Designing a nanobody against a Streptomyces phosphopantetheine-binding protein

Target sequence: MINASPVNHEPEQGVVMSQASAESSALERLLEVISDTLEMEVKDGSVSFLGLGGDSLAAIIVAETLREEGLIVEIGDIFSDMPLERVATALQAP

Starting nanobody (VHH): QVQLVESGGGLVQAGGSLKVSCAASGRDTEKLYMAWFRQAPGKEREFVSGISRDGFAIYADSVKGRFTISRDNTKNTVSLQMDSLKPEDTAVYYCAAVGGRLSRLLRAEKIDYWGQGTQVTVSS

The predicted pose of the binder on its target:
Amino acid sequence: MINASPVNHEPEQGVVMSQASAESSALERLLEVISDTLEMEVKDGSVSFLGLGGDSLAAIIVAETLREEGLIVEIGDIFSDMPLERVATALQAP
Amino acid sequence: QVQLVESGGGLVQAGGSLKVSCAASGRDTEKLYMAWFRQAPGKEREFVSGISRDGFAIYADSVKGRFTISRDNTKNTVSLQMDSLKPEDTAVYYCAAVGGRLSRLLRAEKIDYWGQGTQVTVSS
């Protein structure tokens, strides 16, 4: 039997990192952009943008930064109480 | 090396309008995120407005709806149209530029290039 589970080498961080490689990468990128924009270290996708104290300007900047990096998300999904791990599942390639 | 030169500052009465402009020169200026910051006497420089490489605009809450940022990559200029001016808008206005990410525009310490500033004075 071929043991060909391609366990990729993306870092598995936080409580939701057991998902597919693409979703793990999307969450990591979302958390990185949010961390950069809010100037705080965000490693846990169970928190929400509003829970971190993010405002509407910061949400707009996160959405546009992600769009420029090839990921589409609605500003309203970011600027909400939705857990960031759930926001990450809504990211779409253009 | 990038250089930024502001123009268009001046004295205006409250309720009036003024346009400041920033000419950028140097390599790869079209790849830069551009912003306006301002500094009132005794205060820190604060973000006013920014614009992405392809023209997506952002604004501080204090100026939203009154100020309009625009850029023209063929002329390498960024402009800030300021309407409904208030005395609290009085400040030196600085053109700023940064590479990398749009979010870097929010923080003065992340800025790669600064202009020399242009004074805007709004009398009551």

The site is mostly helical. It includes the target's acidic E32, D36, E64, E68 and E69, hydrophobic L57, I60 and I61, and basic R67, with E39 in a loop. Numbering runs sequentially along each chain, without an antibody scheme.

All structures and binding effects here are inferred by computation, not observed. Edits always belong to the binder, and each variant is compared with the reference, the best design so far, initially the starting nanobody.

1. S52T+F56L+I58A+R107K. In CDR2, S52 grazes target E64 and E68, F56 rests on I60 and E64, and I58 on L57 and I61. In CDR3, R107 forms a salt bridge with target E39. The variant comes out far behind in the prediction and cannot be placed reliably. Lost hydrophobic contact may contribute, but no edit is isolated.

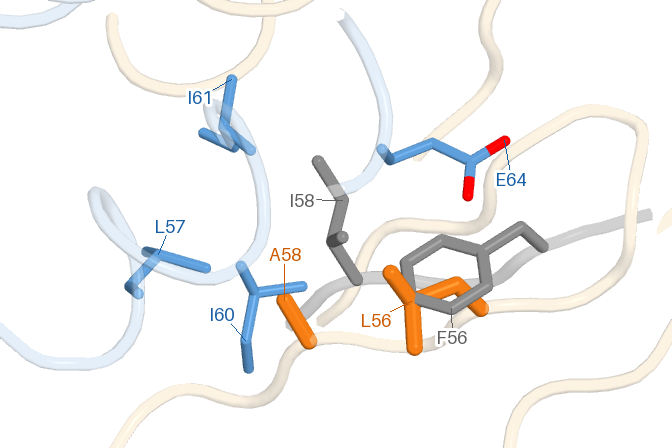
F56L+I58A near target L57, I60, I61 and E64, with old side chains gray, new ones orange and target residues blue. Only one of the repeated predictions is pictured each time, with dashes for its possible hydrogen bonds; the text counts only contacts that most of the models share.

2. F56L+Y59D+S103D+R107F. Besides F56 and R107, this replaces Y59, which brushes target L57, and CDR3's S103, which hydrogen-bonds to target D36 and touches T37. Computed binding goes down sharply, leaving the pose uncertain. Added negative charge plausibly suits this acidic surface poorly.

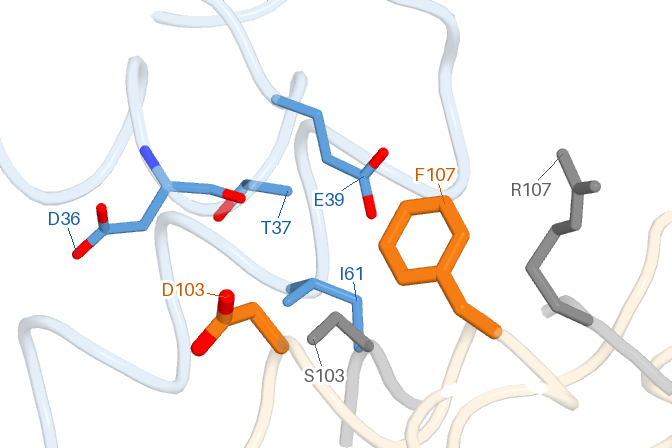
S103D+R107F beside target D36, T37, E39 and I61.

3. R53G+F56S+Y59R+S103G. CDR2's R53 skims target E68, while the other three touch the target as above. The predicted loss is large, with no dependable pose. Side-chain contacts are removed and glycines may loosen the loops, but these effects cannot be separated.

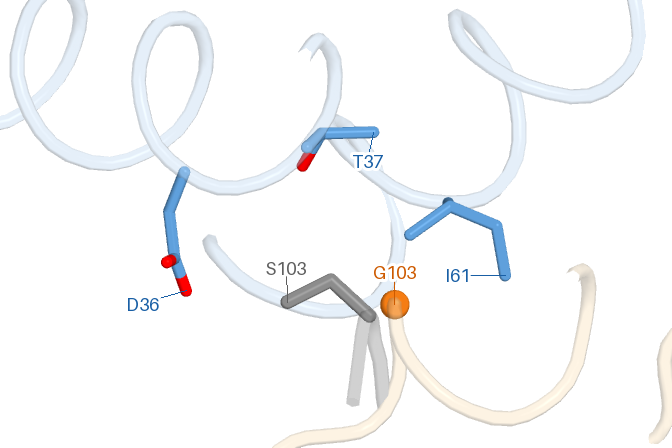
S103G near target D36, T37 and I61.

4. S52F. The serine lies at the edge of contact with target E64 and E68. This edit alone is predicted to be very harmful. No convincing complex emerges, perhaps because a large nonpolar ring cannot fit beside these glutamates.

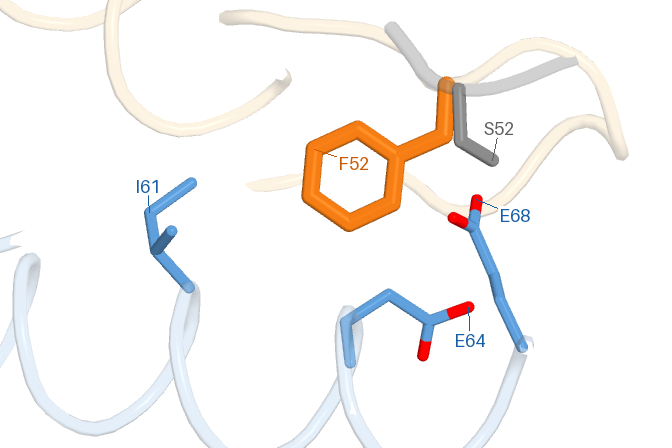
S52F near target I61, E64 and E68.

5. S52R+F56Y+R101E+L106T. Two CDR3 positions join S52 and F56: R101 forms salt bridges with target E32 and E69 and lies against T65, and L106 leans on target I61. Computed binding falls steeply and the placement is unresolved. Reversing a charge among acidic partners is one suspect.

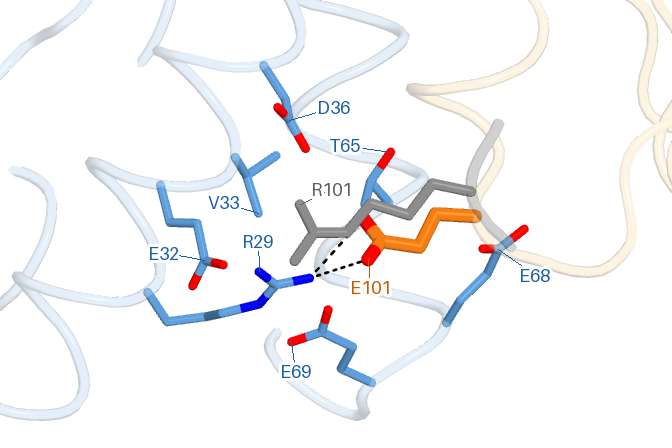
R101E near target E32, D36, T65 and E69.

6. S103R. The serine's hydroxyl bonds to target D36, next to T37. The result is a large predicted loss, without a trustworthy pose. Although arginine complements aspartate in charge, it is probably too bulky here.

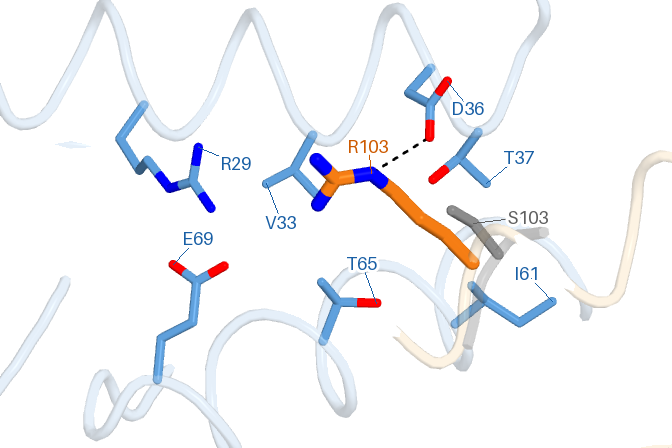
S103R near target D36, T37 and I61.

7. L102Y. This CDR3 leucine sits against target I61 and E64. The edit is predicted to weaken binding greatly, and the model finds no settled arrangement. Tyrosine's long, rigid ring may not fit the space leucine fills.

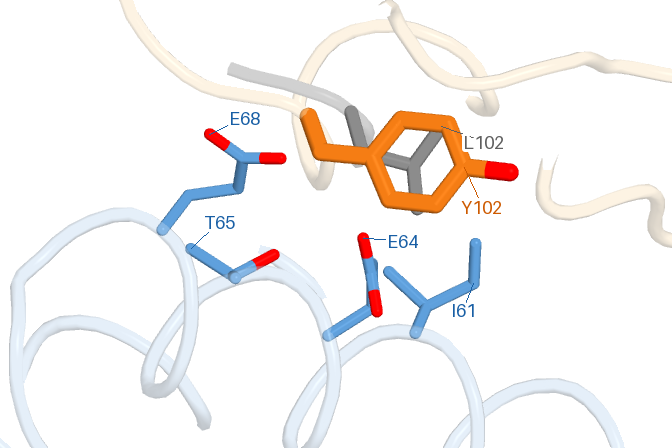
L102Y beside target I61, E64, T65 and E68.

8. R53S+D54N+F56D+R101P. CDR2's D54 pairs with target R67 but lies near the like charges of E64 and E68. R53, F56 and R101 have their starting contacts. The variant finishes far behind in the prediction, its pose undetermined. Removing two arginines and constraining CDR3 with proline could both contribute.

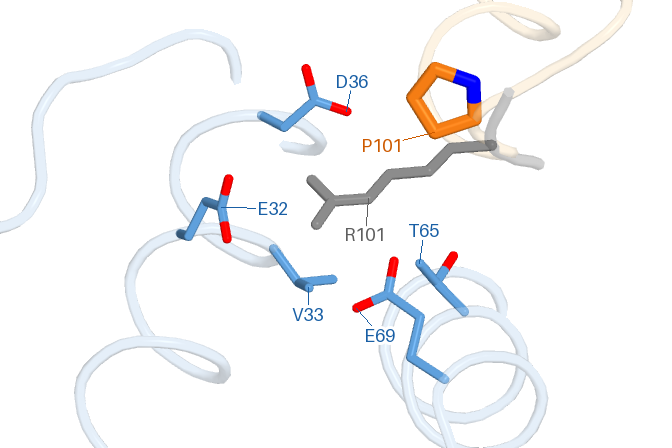
R101P overlaid on the reference pose, near target E32, D36, T65 and E69.

9. R101Y. The arginine bridges target E32 and E69. Computed binding goes down. Tyrosine only grazes target R29, D36 and E69, and a new hydrogen bond from binder R107 to the target's D36 backbone does not compensate. This acidic patch seems to prefer a positive side chain.

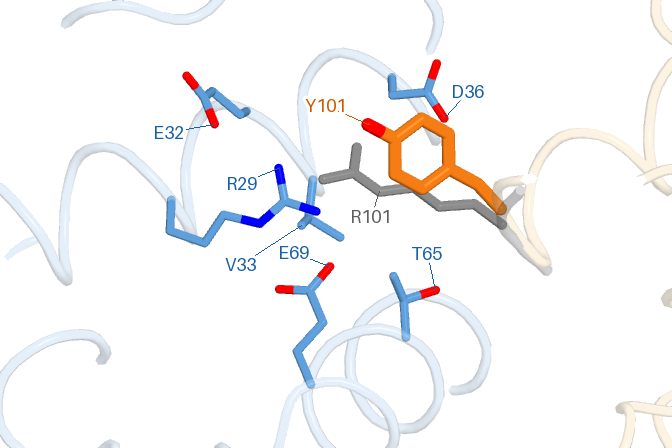
R101Y near target R29, E32, D36 and E69.

10. Y59T+R101A+L102T+R107L. Y59 brushes target L57, L102 covers I61 and E64, and the arginines pair with target E32, E69 and E39. The combination is predicted to be severely harmful and yields no credible pose. Stripping both charges while shortening the leucine plausibly leaves CDR3 little grip.

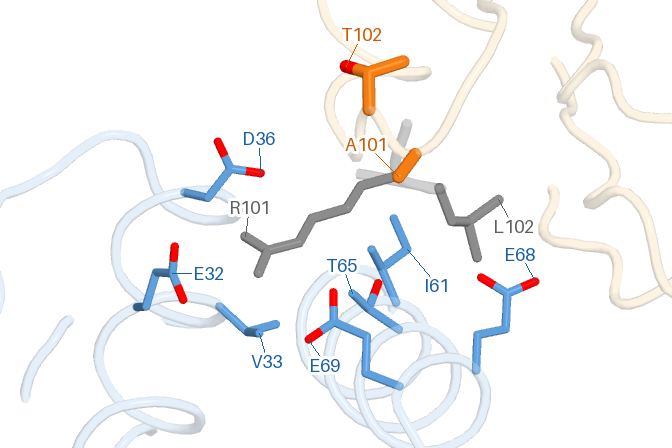
R101A+L102T overlaid on the reference pose, near target E32, I61, T65 and E69.

11. S52T. The serine's marginal contact with target E64 and E68 is now changed without variant 1's other edits. This comes out ahead in the prediction and becomes the reference. Threonine settles against target E64, its extra methyl probably filling a space too small for phenylalanine. Binder R101 trades target E32, T65 and E69 for contact with D36, so the gain does not require those salt bridges.

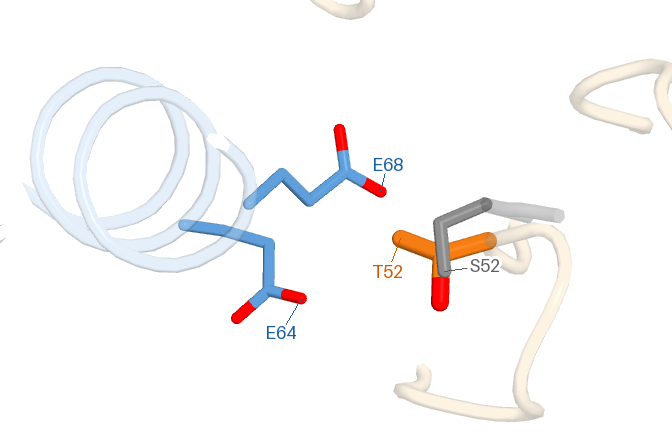
S52T beside target E64 and E68.

12. L102V. The leucine rests on target I61 and E64. A large predicted loss follows. Valine retains target I61 but touches T65 instead of E64. With tyrosine also disfavored, this position seems to need leucine's particular reach and shape.

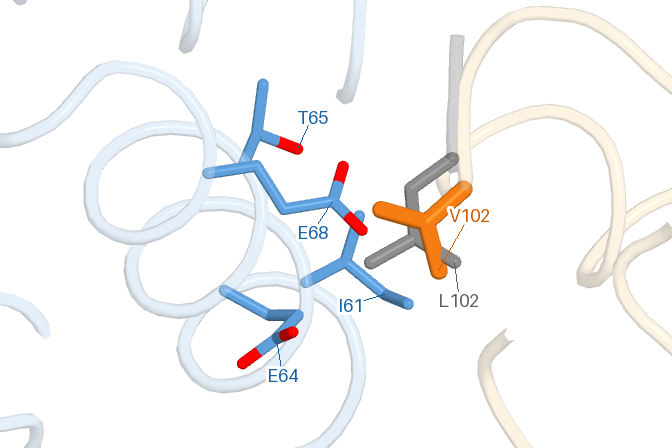
L102V beside target I61, E64 and T65.

13. Y33H. In CDR1, Y33 lies against target E68 and hydrogen-bonds to it. The edit is predicted to weaken binding. Histidine keeps the hydrogen bond but not the packing, and binder T52 loses its contact with target E64, although R101 regains E32 and T65. A smaller, mostly neutral ring may offer too little in exchange.

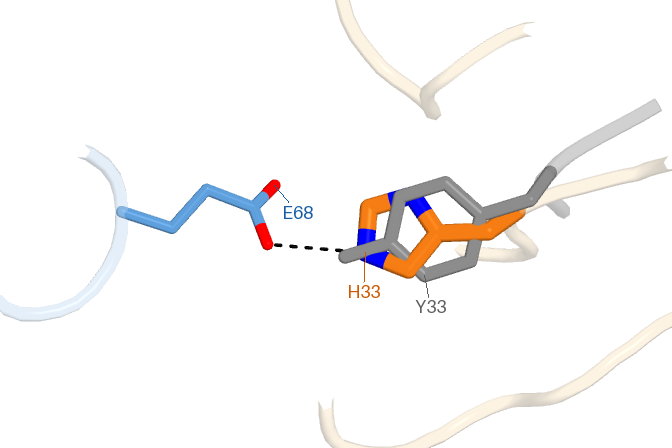
Y33H facing target E68.

14. Y33K. The same tyrosine, bonded to target E68, is replaced again. Computed binding goes up, making this the reference, with T52 retained. Lysine forms a salt bridge with target E68, and binder D54 no longer sits close to E64 and E68. Binder R101 also recovers target E32 and T65. T52 loses its packing here too, so full positive charge likely distinguishes lysine from histidine.

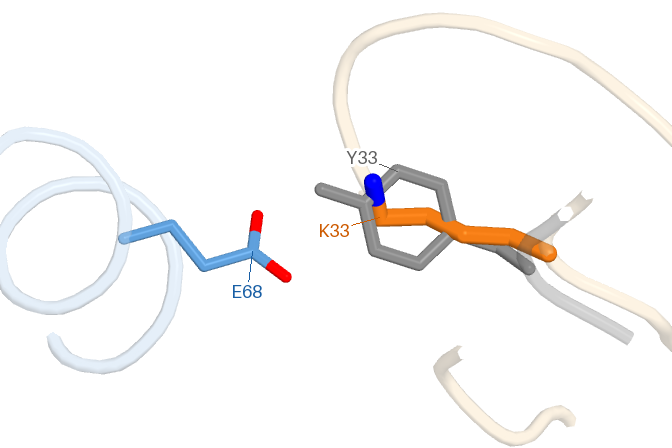
Y33K facing target E68.

15. R107W. The arginine pairs with target E39 and, in this reference, hydrogen-bonds to the T37 backbone. The variant is far behind in the prediction. Tryptophan keeps the backbone bond and spreads over target T37, L38 and E39, but cannot form the salt bridge. Charge apparently matters more here than contact area.

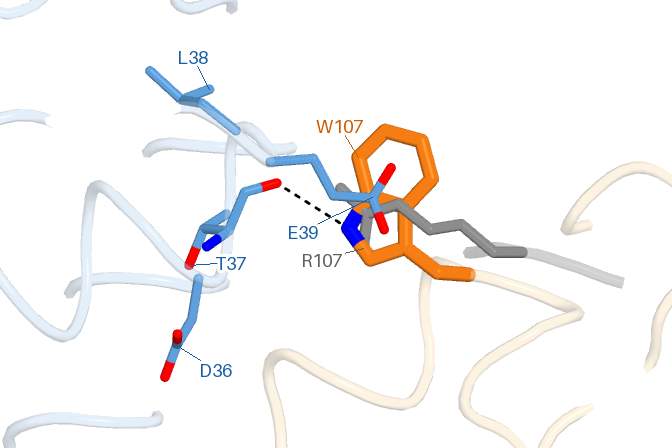
R107W beside target T37, L38 and E39.

16. R53P+D54R+F56V+V98A. R53 and CDR3's V98 make no consistent target contact, D54 now just grazes target R67, and F56 covers I60 and E64. Together the edits are predicted to strengthen binding, and all enter the reference. R54 lies along target E64 and R67, forming a salt bridge with the former despite the latter's like charge. V56 keeps target E64, binder I58 picks up I60, and P53 and A98 remain out of contact. Binder K110 loses a salt bridge to target E39. The charge reversal is an attractive explanation, but no variant isolates it.

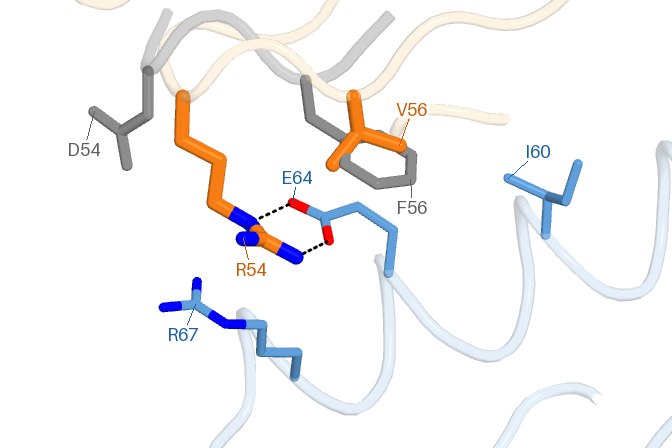
D54R+F56V beside target I60, E64 and R67.

17. Y59R. The tyrosine makes only glancing contact with target L57. The edit is predicted to be harmless, with binding about the same, and the reference stays. Arginine is equally peripheral, suggesting that added charge achieves little without a partner.

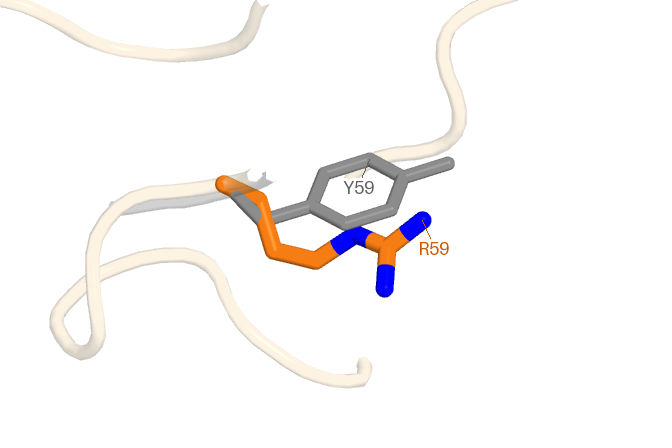
Y59R, with no target residue close enough to be drawn.

18. K33Y+R54S+R107H+A108P. K33, R54 and R107 form salt bridges with target E68, E64 and E39, respectively, while CDR3's A108 has no lasting contact. Computed binding drops sharply. Y33 and H107 substitute hydrogen bonds and packing, and neither S54 nor P108 holds a target contact. Giving up these charge pairs probably outweighs a new one between binder K110 and target D36, though the edits cannot be judged separately.

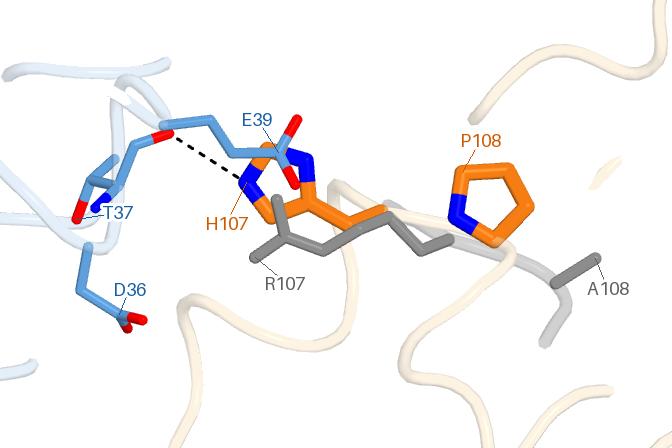
R107H+A108P near target D36, T37 and E39.

The best design is variant 16, carrying Y33K+S52T+R53P+D54R+F56V+V98A. It comes out far ahead of the start in the prediction, with a confidently modelled interface.

Final sequence: QVQLVESGGGLVQAGGSLKVSCAASGRDTEKLKMAWFRQAPGKEREFVSGITPRGVAIYADSVKGRFTISRDNTKNTVSLQMDSLKPEDTAVYYCAAAGGRLSRLLRAEKIDYWGQGTQVTVSS

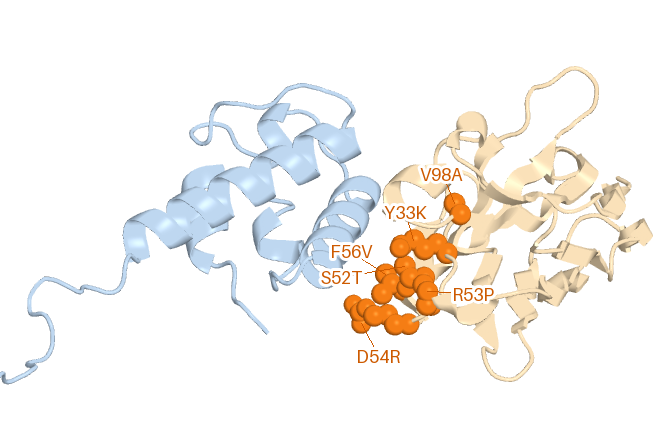
The final complex, with the target pale blue, the binder pale orange and side chains that differ from the start as orange spheres.

For this target, the predictions favor positive side chains that reach acidic partners: binder K33 to target E68, R101 to E32, D36 and E69, and R107 to E39. Binder R54 against target E64 fits this pattern, though its support comes only from combined edits.

They also favor closely fitted aliphatic contacts, with binder I58, L102 and L106 around target I61. Of these, only L102 is tested alone, and it tolerates neither valine nor tyrosine. Small hydroxyl side chains suit binder positions 52 and 103: threonine against target E64 and serine bonded to D36. Binder position 56 need not be aromatic, at least in the final combination.

The predictions argue against bulky residues at binder positions 52 and 103, histidine at 33, and trading the arginines at 101 and 107 for aromatic rings.